A nanobody against a MerR family regulator from Advenella

How do you grip a surface where oily and charged side chains sit side by side? Covering the oily ones releases water favorably, but covering a charge is costly unless it finds a partner. That is the problem posed by a largely helical site on our target, a MerR family transcriptional regulator from Advenella.

Here is the target sequence: MSVQITETIWLNQDEVCSLQHVAAVSGLSEADIMDLVETGVLSPVSEQTDSGMFYSECIVVARKARRLRDDFDLNADAVALVLNLLRRVDALESELQALQPAARRSRQPK

Here is the starting nanobody: QVQLQESGGGLVQAGGSLRLSCAASGRIDSIYDMGWFRQAPGTEREFVAAINWSSGSAYYADSVKGRFTISIDKAKNTVYLQMNSLKPEDTAVYYCAAEVLTGLLDAENYWGQGTQVTVSS

Predicted structure:
Amino acid sequence: MSVQITETIWLNQDEVCSLQHVAAVSGLSEADIMDLVETGVLSPVSEQTDSGMFYSECIVVARKARRLRDDFDLNADAVALVLNLLRRVDALESELQALQPAARRSRQPK
Amino acid sequence: QVQLQESGGGLVQAGGSLRLSCAASGRIDSIYDMGWFRQAPGTEREFVAAINWSSGSAYYADSVKGRFTISIDKAKNTVYLQMNSLKPEDTAVYYCAAEVLTGLLDAENYWGQGTQVTVSS
């Protein structure tokens, strides 16, 4: 391997970031980000409806949303549905793995 | 397994221009976006610009809009950052980055080694 890999490449290091920053790094408009908030895909740091702050982890989700929208021509509701289903699948897979130690697949690379 | 090689950095006077290049090699057929980040001493790495490999749709940080242009040459697997009207605050190490799809919605990210851009006043 000649290049270091992290999921944080599009993130500010470990902090909260503004609505403007999330939009810019995700390739979405600020309105697009607010649509994701309205559908429940993203949650701002505070419960305020116009909160300008998000955890940087939200960028990963926002970029997934953009890929879904662009690759499949999905509207905001369809993007939210897919992302919520994937989140539920991830949760169920985690529960299954915790119940079946022998069912663990090779999780270690190489 | 994608390798990124930046070039085009250097010393330039304020108001001048530079063009950075980033050539991608290896398993490049799953690249989704490529782009540029920069980091000045004592600061966090900052997003500059990115472009979608297939559509050519580009997006920029506000601090560089109107001055920087990102473009792609698919035949050479290369992304360019044209930087015009450079200011001393643009001084930084510029890193090429690639977002490579690894599954339906998952991605891995690759960095180049960085190229220094220094803008003198």
């Amino acid at each position: 391997m000649s290049v270091q890999i992290t999921e944080t490449i599009w993130l500010n290091q470990d902090e909260v970031c503004s609505l403007q920053h999330v939009a810019a790094v995700s390739g979405l408009s600020e309105a697009d980000i607010m649509d994701l908030v309205e559908t429940g895909v993203l949650s701002p740091v505070s419960e305020q409806t116009d909160s300008g702050m998000f955890y940087s982890e939200c960028i990963v989700v926002a970029r997934k949303a953009r890929r879904l929208r662009d690759d499949f021509d999905l509207n905001a509701d369809a993007v939210a549905l897919v992302l919520n289903l994937l989140r539920r699948v991830d949760a169920l897979e985690s529960e299954l793995q915790a119940l079946q130690p022998a069912a663990r697949r090779s999780r270690q690379p190489k | 397994q994608v390798q990124l090689q930046e070039s085009g950095g250097g010393l330039v006077q304020a108001g001048g221009s530079l063009r950075l290049s980033c050539a991608a090699s290896g398993r490049i057929d799953s690249i989704y976006d490529m782009g540029w980040f920069r980091q000045a001493p004592g600061t966090e790495r900052e997003f500059v610009a990115a472009i979608n490999w297939s559509s050519g749709s580009a997006y920029y940080a506000d601090s560089v809009k109107g001055r920087f242009t990102i473009s792609i040459d698919k035949a050479k697997n290369t992304v360019y950052l044209q930087m015009n009207s450079l200011k001393p605050e643009d001084t930084a190490v510029y890193y090429c980055a690639a977002e490579v799809l690894t599954g339906l919605l998952d991605a891995e990210n690759y960095w180049g080694q960085g190229t220094q851009v220094t803008v003198s006043s």

Every structure here is computed, and every effect reflects a model's rating of the interface, not a measurement. Residues are numbered sequentially along each chain, without an antibody scheme.

At the start, the binder's framework residues F37, F47 and W111 cover a patch around target I9 and W10, while its D33 and E99 pair with target R63, R66 and R67. Each round makes swaps in the best binder so far, which we call the reference.

We begin with Y32N/E108Y. In CDR1, Y32 lies against target R67 and D71 and hydrogen bonds to D71; in CDR3, E108 touches target I5. The variant comes out far behind in the prediction. No reliable pose emerges, so we can only suspect that losing the ring contributes.

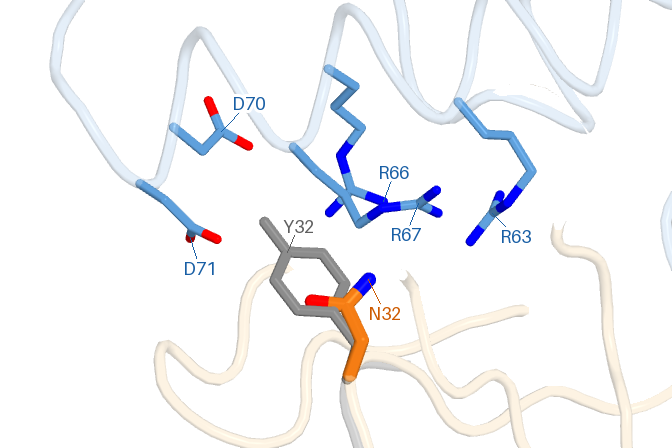
Y32N laid onto the earlier pose near target R67 and D71, with the old side chain gray, the new one orange and target residues blue. Throughout, dashed lines are the polar contacts of just the one model drawn; the description keeps to bonds found in a majority of the models.

Round two is G35L/A107L. G35 in CDR1 has no steady contact, and A107 in CDR3 just grazes target E7 and R67. Predicted affinity increases, and this becomes the reference. The pose shifts, with L35 resting on target W10 and L107 on target E7 and R67. Both probably fill empty space, outweighing binder E99's lost contacts with target W10 and R67, though we cannot divide the credit.

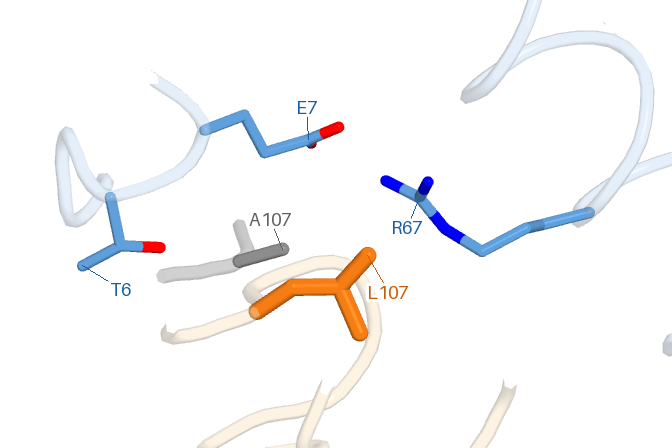
A107L beside target T6, E7 and R67.

Next comes L105Y/L107I, both in CDR3. L105 touches target L68 and hydrogen bonds through its backbone to R67, while L107 meets target E7 and R67. The pair is predicted to stabilize the complex, and we carry it forward. Y105 keeps the backbone bond, spreads across target R67, L68, D71 and F72, and hydrogen bonds to D71. I107 keeps the same partners, and binder L104 gains contacts with target K64, L86 and D90. A ring with a polar tip plausibly suits this mixed patch, although neither swap is tested alone.

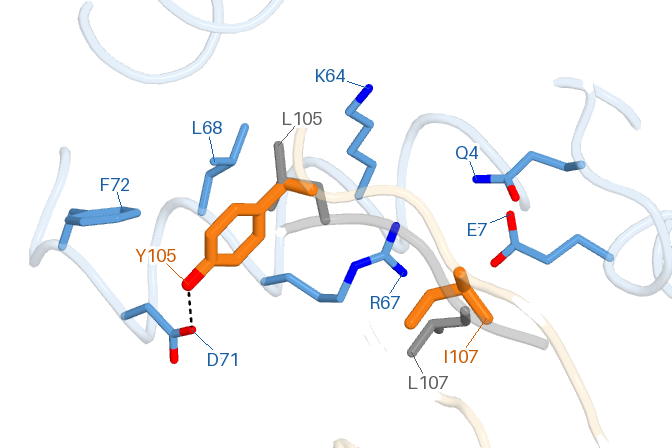
L105Y/L107I among target E7, R67, L68, D71 and F72.

Y105E/I107R puts charges at those same positions, replacing the ring by target D71 and F72 and the branched chain by target E7 and R67. Predicted affinity decreases sharply. In a shifted pose, E105 pairs with target K64 but approaches D90, and R107 pairs with target E7 but approaches R63 and R67. Each salt bridge seems to bring repulsion with it, and the ring's packing is gone.

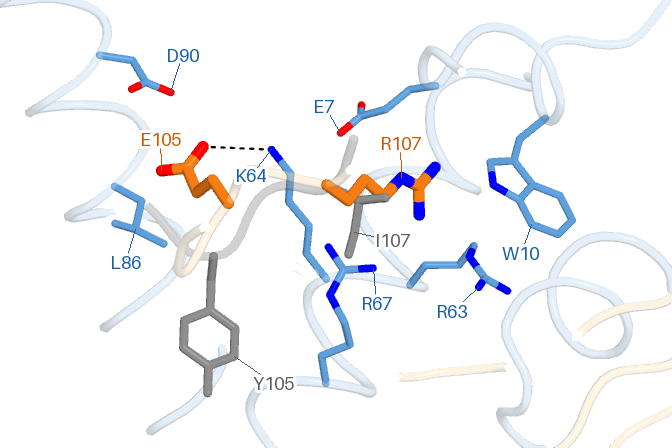
Y105E/I107R with target E7, R63, K64, R67 and D90.

Round five tries L104Q/N109T in CDR3. L104 leans on target L86 and D90, with a backbone hydrogen bond to K64; N109 hydrogen bonds to target T6. Predicted affinity is essentially unchanged, so the reference stays. Q104 retains target K64 and L86 and adds a hydrogen bond to E93, while T109 only brushes target I5 and T6. Either both positions tolerate these swaps, or a gain offsets a loss.

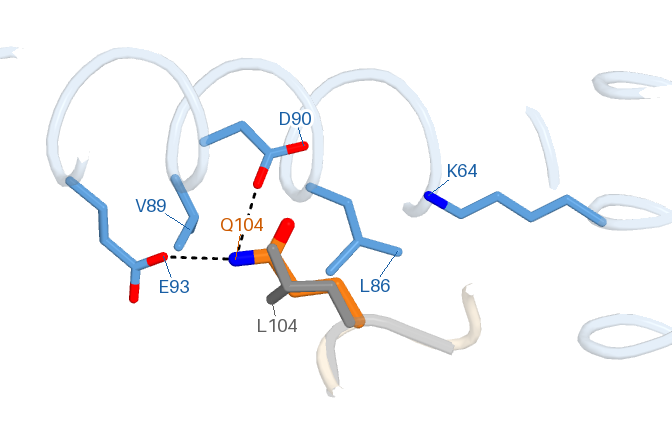
L104Q near target K64, L86, D90 and E93.

Now take L35P/L101P. L35 sits on target W10, and L101 in CDR3 skims target R67. This is predicted to impair binding severely. P35 still reaches target W10, but P101 has no steady partner, the pose moves, and binder Y32 lets go of target D71. Proline restricts the backbone and removes a hydrogen bond donor, so it may distort the binding loops.

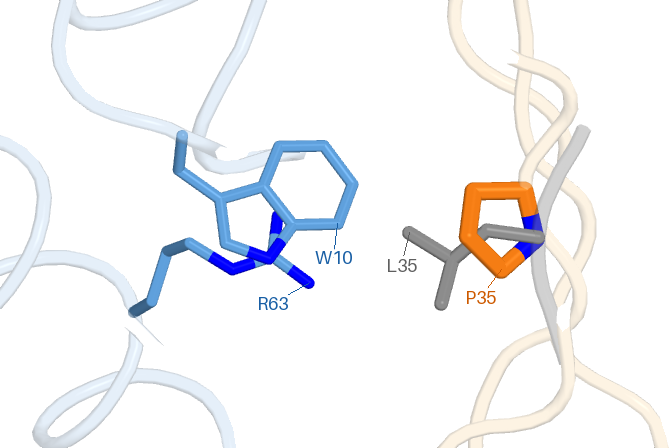
L35P beside target W10 and R63.

Y32I/L101P changes the tyrosine on target R67 and D71, along with the leucine that skims R67. The prediction puts it far behind, without a trustworthy pose. Isoleucine cannot supply tyrosine's hydrogen bond, but the proline, shared with the previous round, could also be responsible.

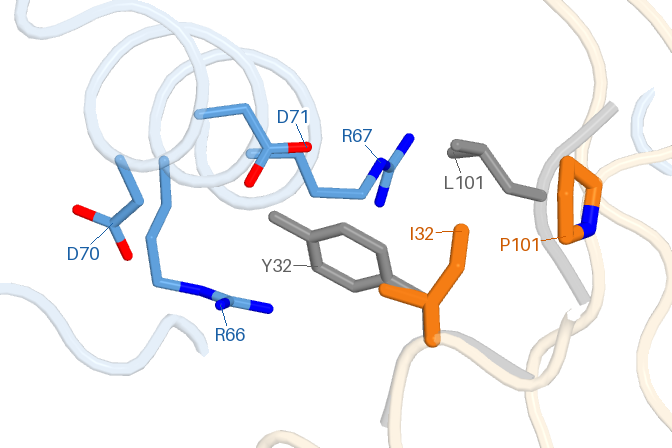
Y32I/L101P laid onto the earlier pose, with target R66, R67, D70 and D71.

In round eight, Y32F/L35I removes the hydroxyl from the ring by target D71 and reshapes the side chain on target W10. Predicted affinity decreases. F32 lies on target R66, R67 and D70 with no bond to D71, and I35 scarcely reaches target W10. The hydroxyl, leucine's shape, or both appear to matter.

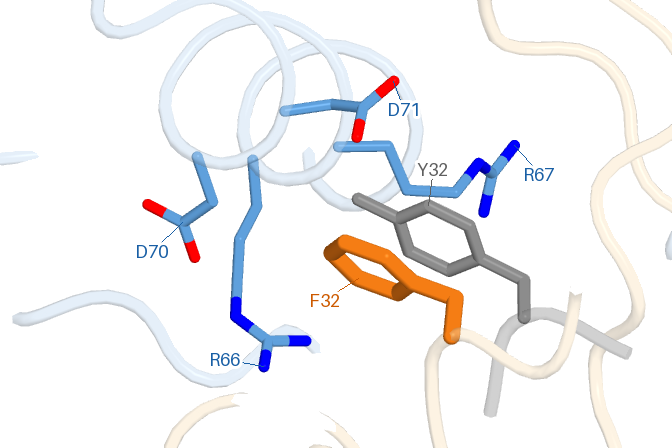
Y32F against target R66, R67, D70 and D71.

L35Y/Y105R replaces the leucine on target W10 and the ring spanning target R67, L68, D71 and F72. The swaps are predicted to destabilize the complex greatly. The pose is too uncertain to read, though tyrosine may be too bulky for the space leucine fills.

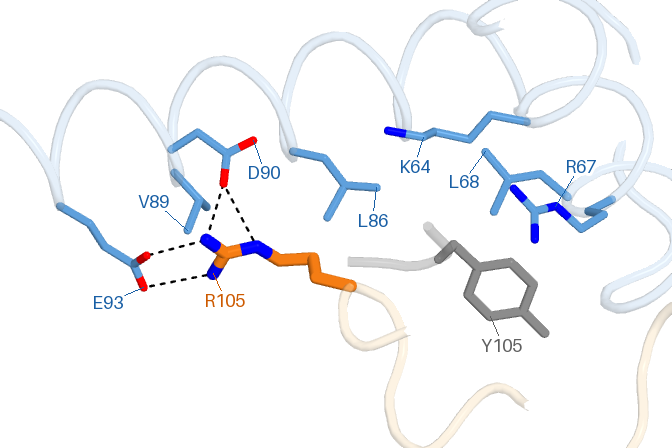
Y105R with target K64, R67, L68, L86, D90 and E93.

Round ten, Y59N/Y105R, repeats that arginine alongside a CDR2 swap. Y59 covers target S26, G27 and R66 and hydrogen bonds to R63 and R66. This variant comes out behind in the prediction. N59 bonds instead to the backbone of target A24 and V25, while R105 turns toward target L86 and forms salt bridges with D90 and E93. Apparently these new links do not repay what the tyrosines provide.

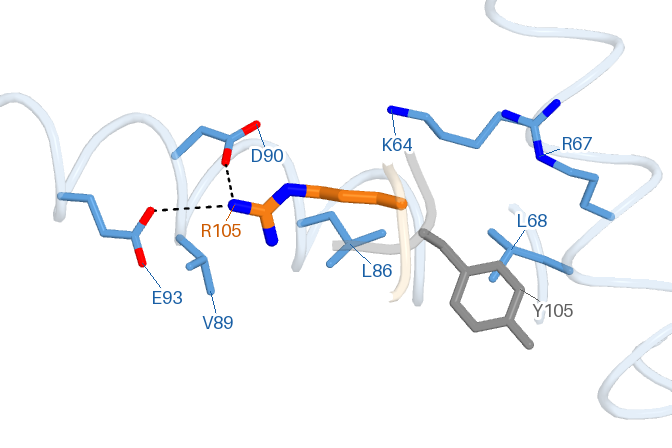
Y105R shown among target L68, L86, D90 and E93.

With D106Q/N109Y, we change CDR3's salt bridge to target K64 and its hydrogen bond to target T6. There is a large decrease in predicted affinity. Q106 finds no steady partner, while Y109 lies along target E7, T8 and I9 and hydrogen bonds to R63. The pose shifts, and binder F37 and F47 leave target W10. The new ring's contacts may come at the expense of the framework's, on top of the lost charge pair.

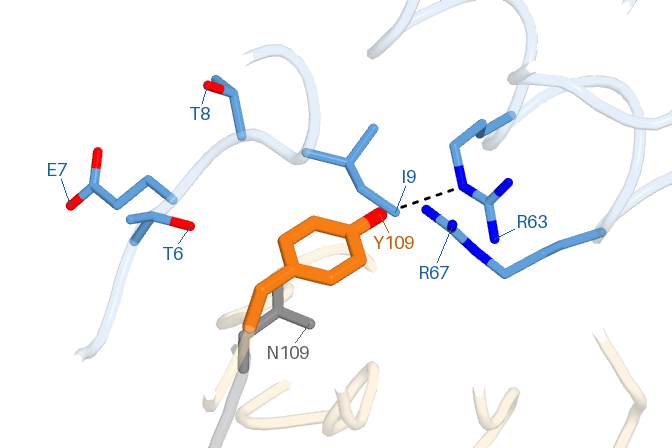
N109Y alongside target T6, E7, T8, I9 and R63.

Round twelve is Y32Q/E108Q. Y32 holds target R67 and D71, whereas E108 only brushes target T6. The result falls far behind in the prediction. Q32 keeps only target R67, Q108 hydrogen bonds to target Q4, and the binder shifts. A flexible amide seems a poor substitute for the tyrosine ring.

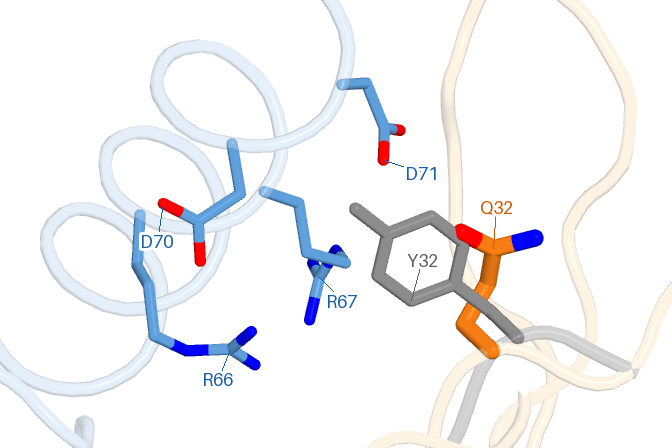
Y32Q near target R66, R67, D70 and D71.

E99W/Y105W brings two tryptophans into CDR3. E99 pairs with target R63, close to the like charge of E7, and Y105 covers the patch around target D71. Binding is predicted to be badly impaired, and the model settles on no dependable pose. Lost polar partners and excess bulk are both possible causes.

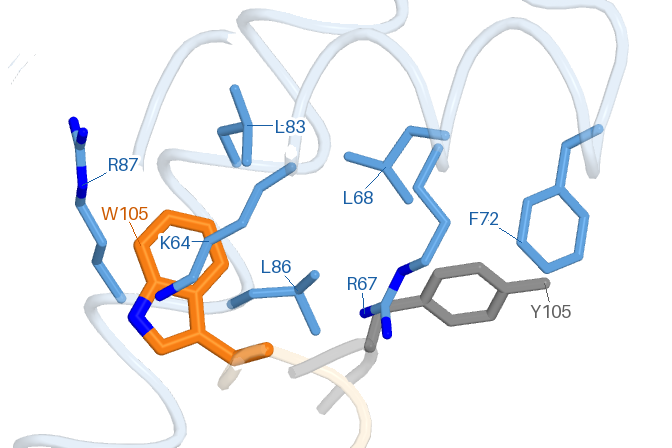
Y105W with target K64, R67, L68, F72 and L86.

Then we have D33S/I107R. D33 in CDR1 forms salt bridges with target R63 and R66, and I107 rests on target E7 and R67. Predicted affinity decreases steeply. We have no reliable contacts to inspect, but both swaps make the binder more positive opposite an arginine cluster, which is probably unfavorable.

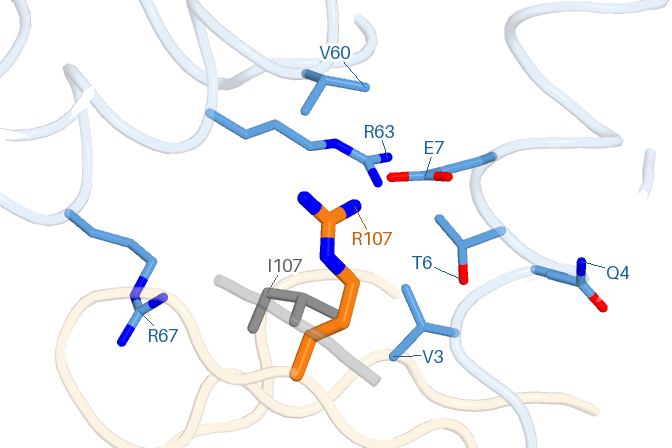
I107R among target T6, E7, R63 and R67.

Y32R/I107L replaces the tyrosine bonded to target D71 and restores leucine at the position touching target E7 and R67. This is predicted to destabilize the complex strongly. In the shifted pose, R32 holds target R67 but not D71, and L107 moves to target R63 and K64. Since L107 is accommodated in round two, the arginine is the likelier cause.

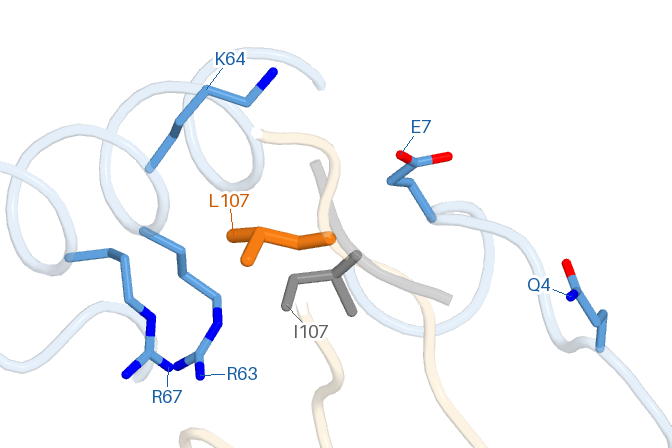
I107L beside target E7, R63, K64 and R67.

Round sixteen returns to CDR3 with E99N/T102F. E99 forms a salt bridge with target R63 near E7, and T102 has no consistent partner. The variant comes out far behind in the prediction. Its pose is unreliable, so we can only guess that removing the acid costs more at target R63 than it relieves at E7, or that the new ring disturbs the loop.

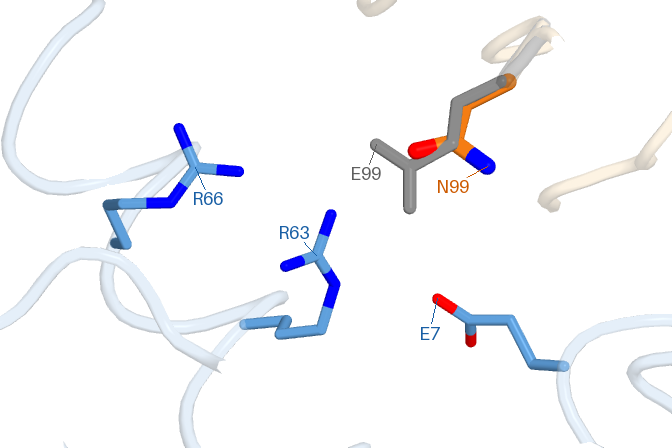
E99N laid onto the earlier pose, with target E7, R63 and R66.

Y32N/Y105V exchanges both tyrosines that lie on target R67 and hydrogen bond to D71. Predicted affinity decreases. N32 touches target R67, and V105 meets target K64, L68 and L86 while keeping the backbone bond to R67. Neither reaches target D71, which may explain the loss. The contacts do not tell us why it is milder than in other rounds that remove the ring at position 32.

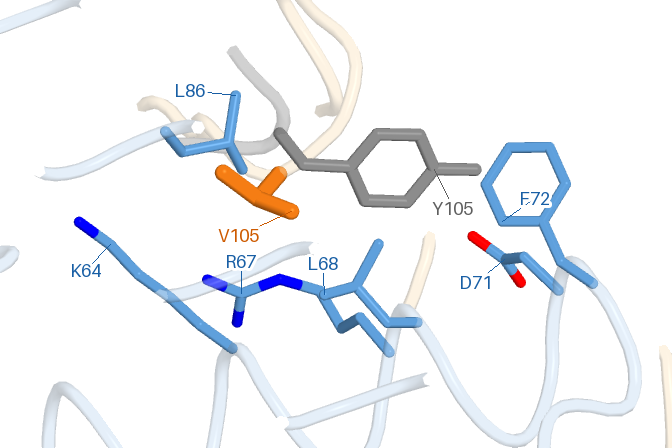
Y105V among target K64, R67, L68, D71, F72 and L86.

L104I/D106S alters the leucine on target K64, L86 and D90, and the aspartate paired with K64. This is predicted to impair binding greatly. Neither new residue holds a steady contact, and binder Y105 slips from target R67 and L68 toward L86. Branching beside the backbone, the missing charge, or both may unseat this stretch of CDR3.

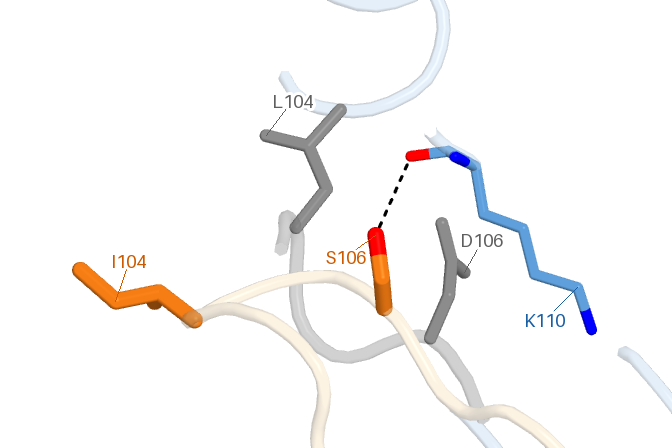
L104I/D106S, with the old binder laid onto the new pose and target K110 drawn.

The best design overall is therefore the reference from round three. It carries G35L/L105Y/A107I and comes out far ahead of the starting nanobody in the prediction, with a confidently modelled interface.

Here is its sequence: QVQLQESGGGLVQAGGSLRLSCAASGRIDSIYDMLWFRQAPGTEREFVAAINWSSGSAYYADSVKGRFTISIDKAKNTVYLQMNSLKPEDTAVYYCAAEVLTGLYDIENYWGQGTQVTVSS

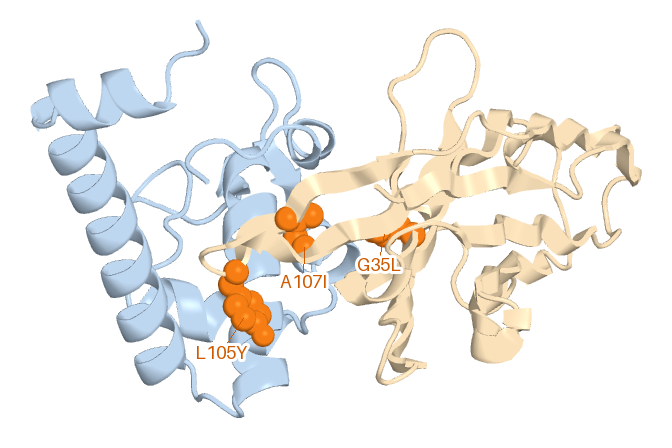
The whole final complex, with the target pale blue, the binder pale orange and the side chains changed by G35L/L105Y/A107I as orange spheres.

So what does this target want? The predictions favor a hydrophobic cover for target I9 and W10, made of the binder's L35 and framework aromatics F37, F47 and W111. They favor tyrosines at binder positions 32 and 105, which lie on target R67 while bonding to D71, and another at 59 for target R63 and R66. Acids at binder positions 33, 99 and 106 answer target R63, R66 and K64. Isoleucine or leucine suits position 107, and position 104 accepts leucine or, alongside T109, glutamine.

Because the swaps come in pairs, these preferences remain inferences. With that caution, the predictions argue against neutralizing those acids, replacing those tyrosines, putting arginine at 32, 105 or 107, or introducing proline at 35 or 101. They favor side chains that cover this surface while leaving its charges with partners.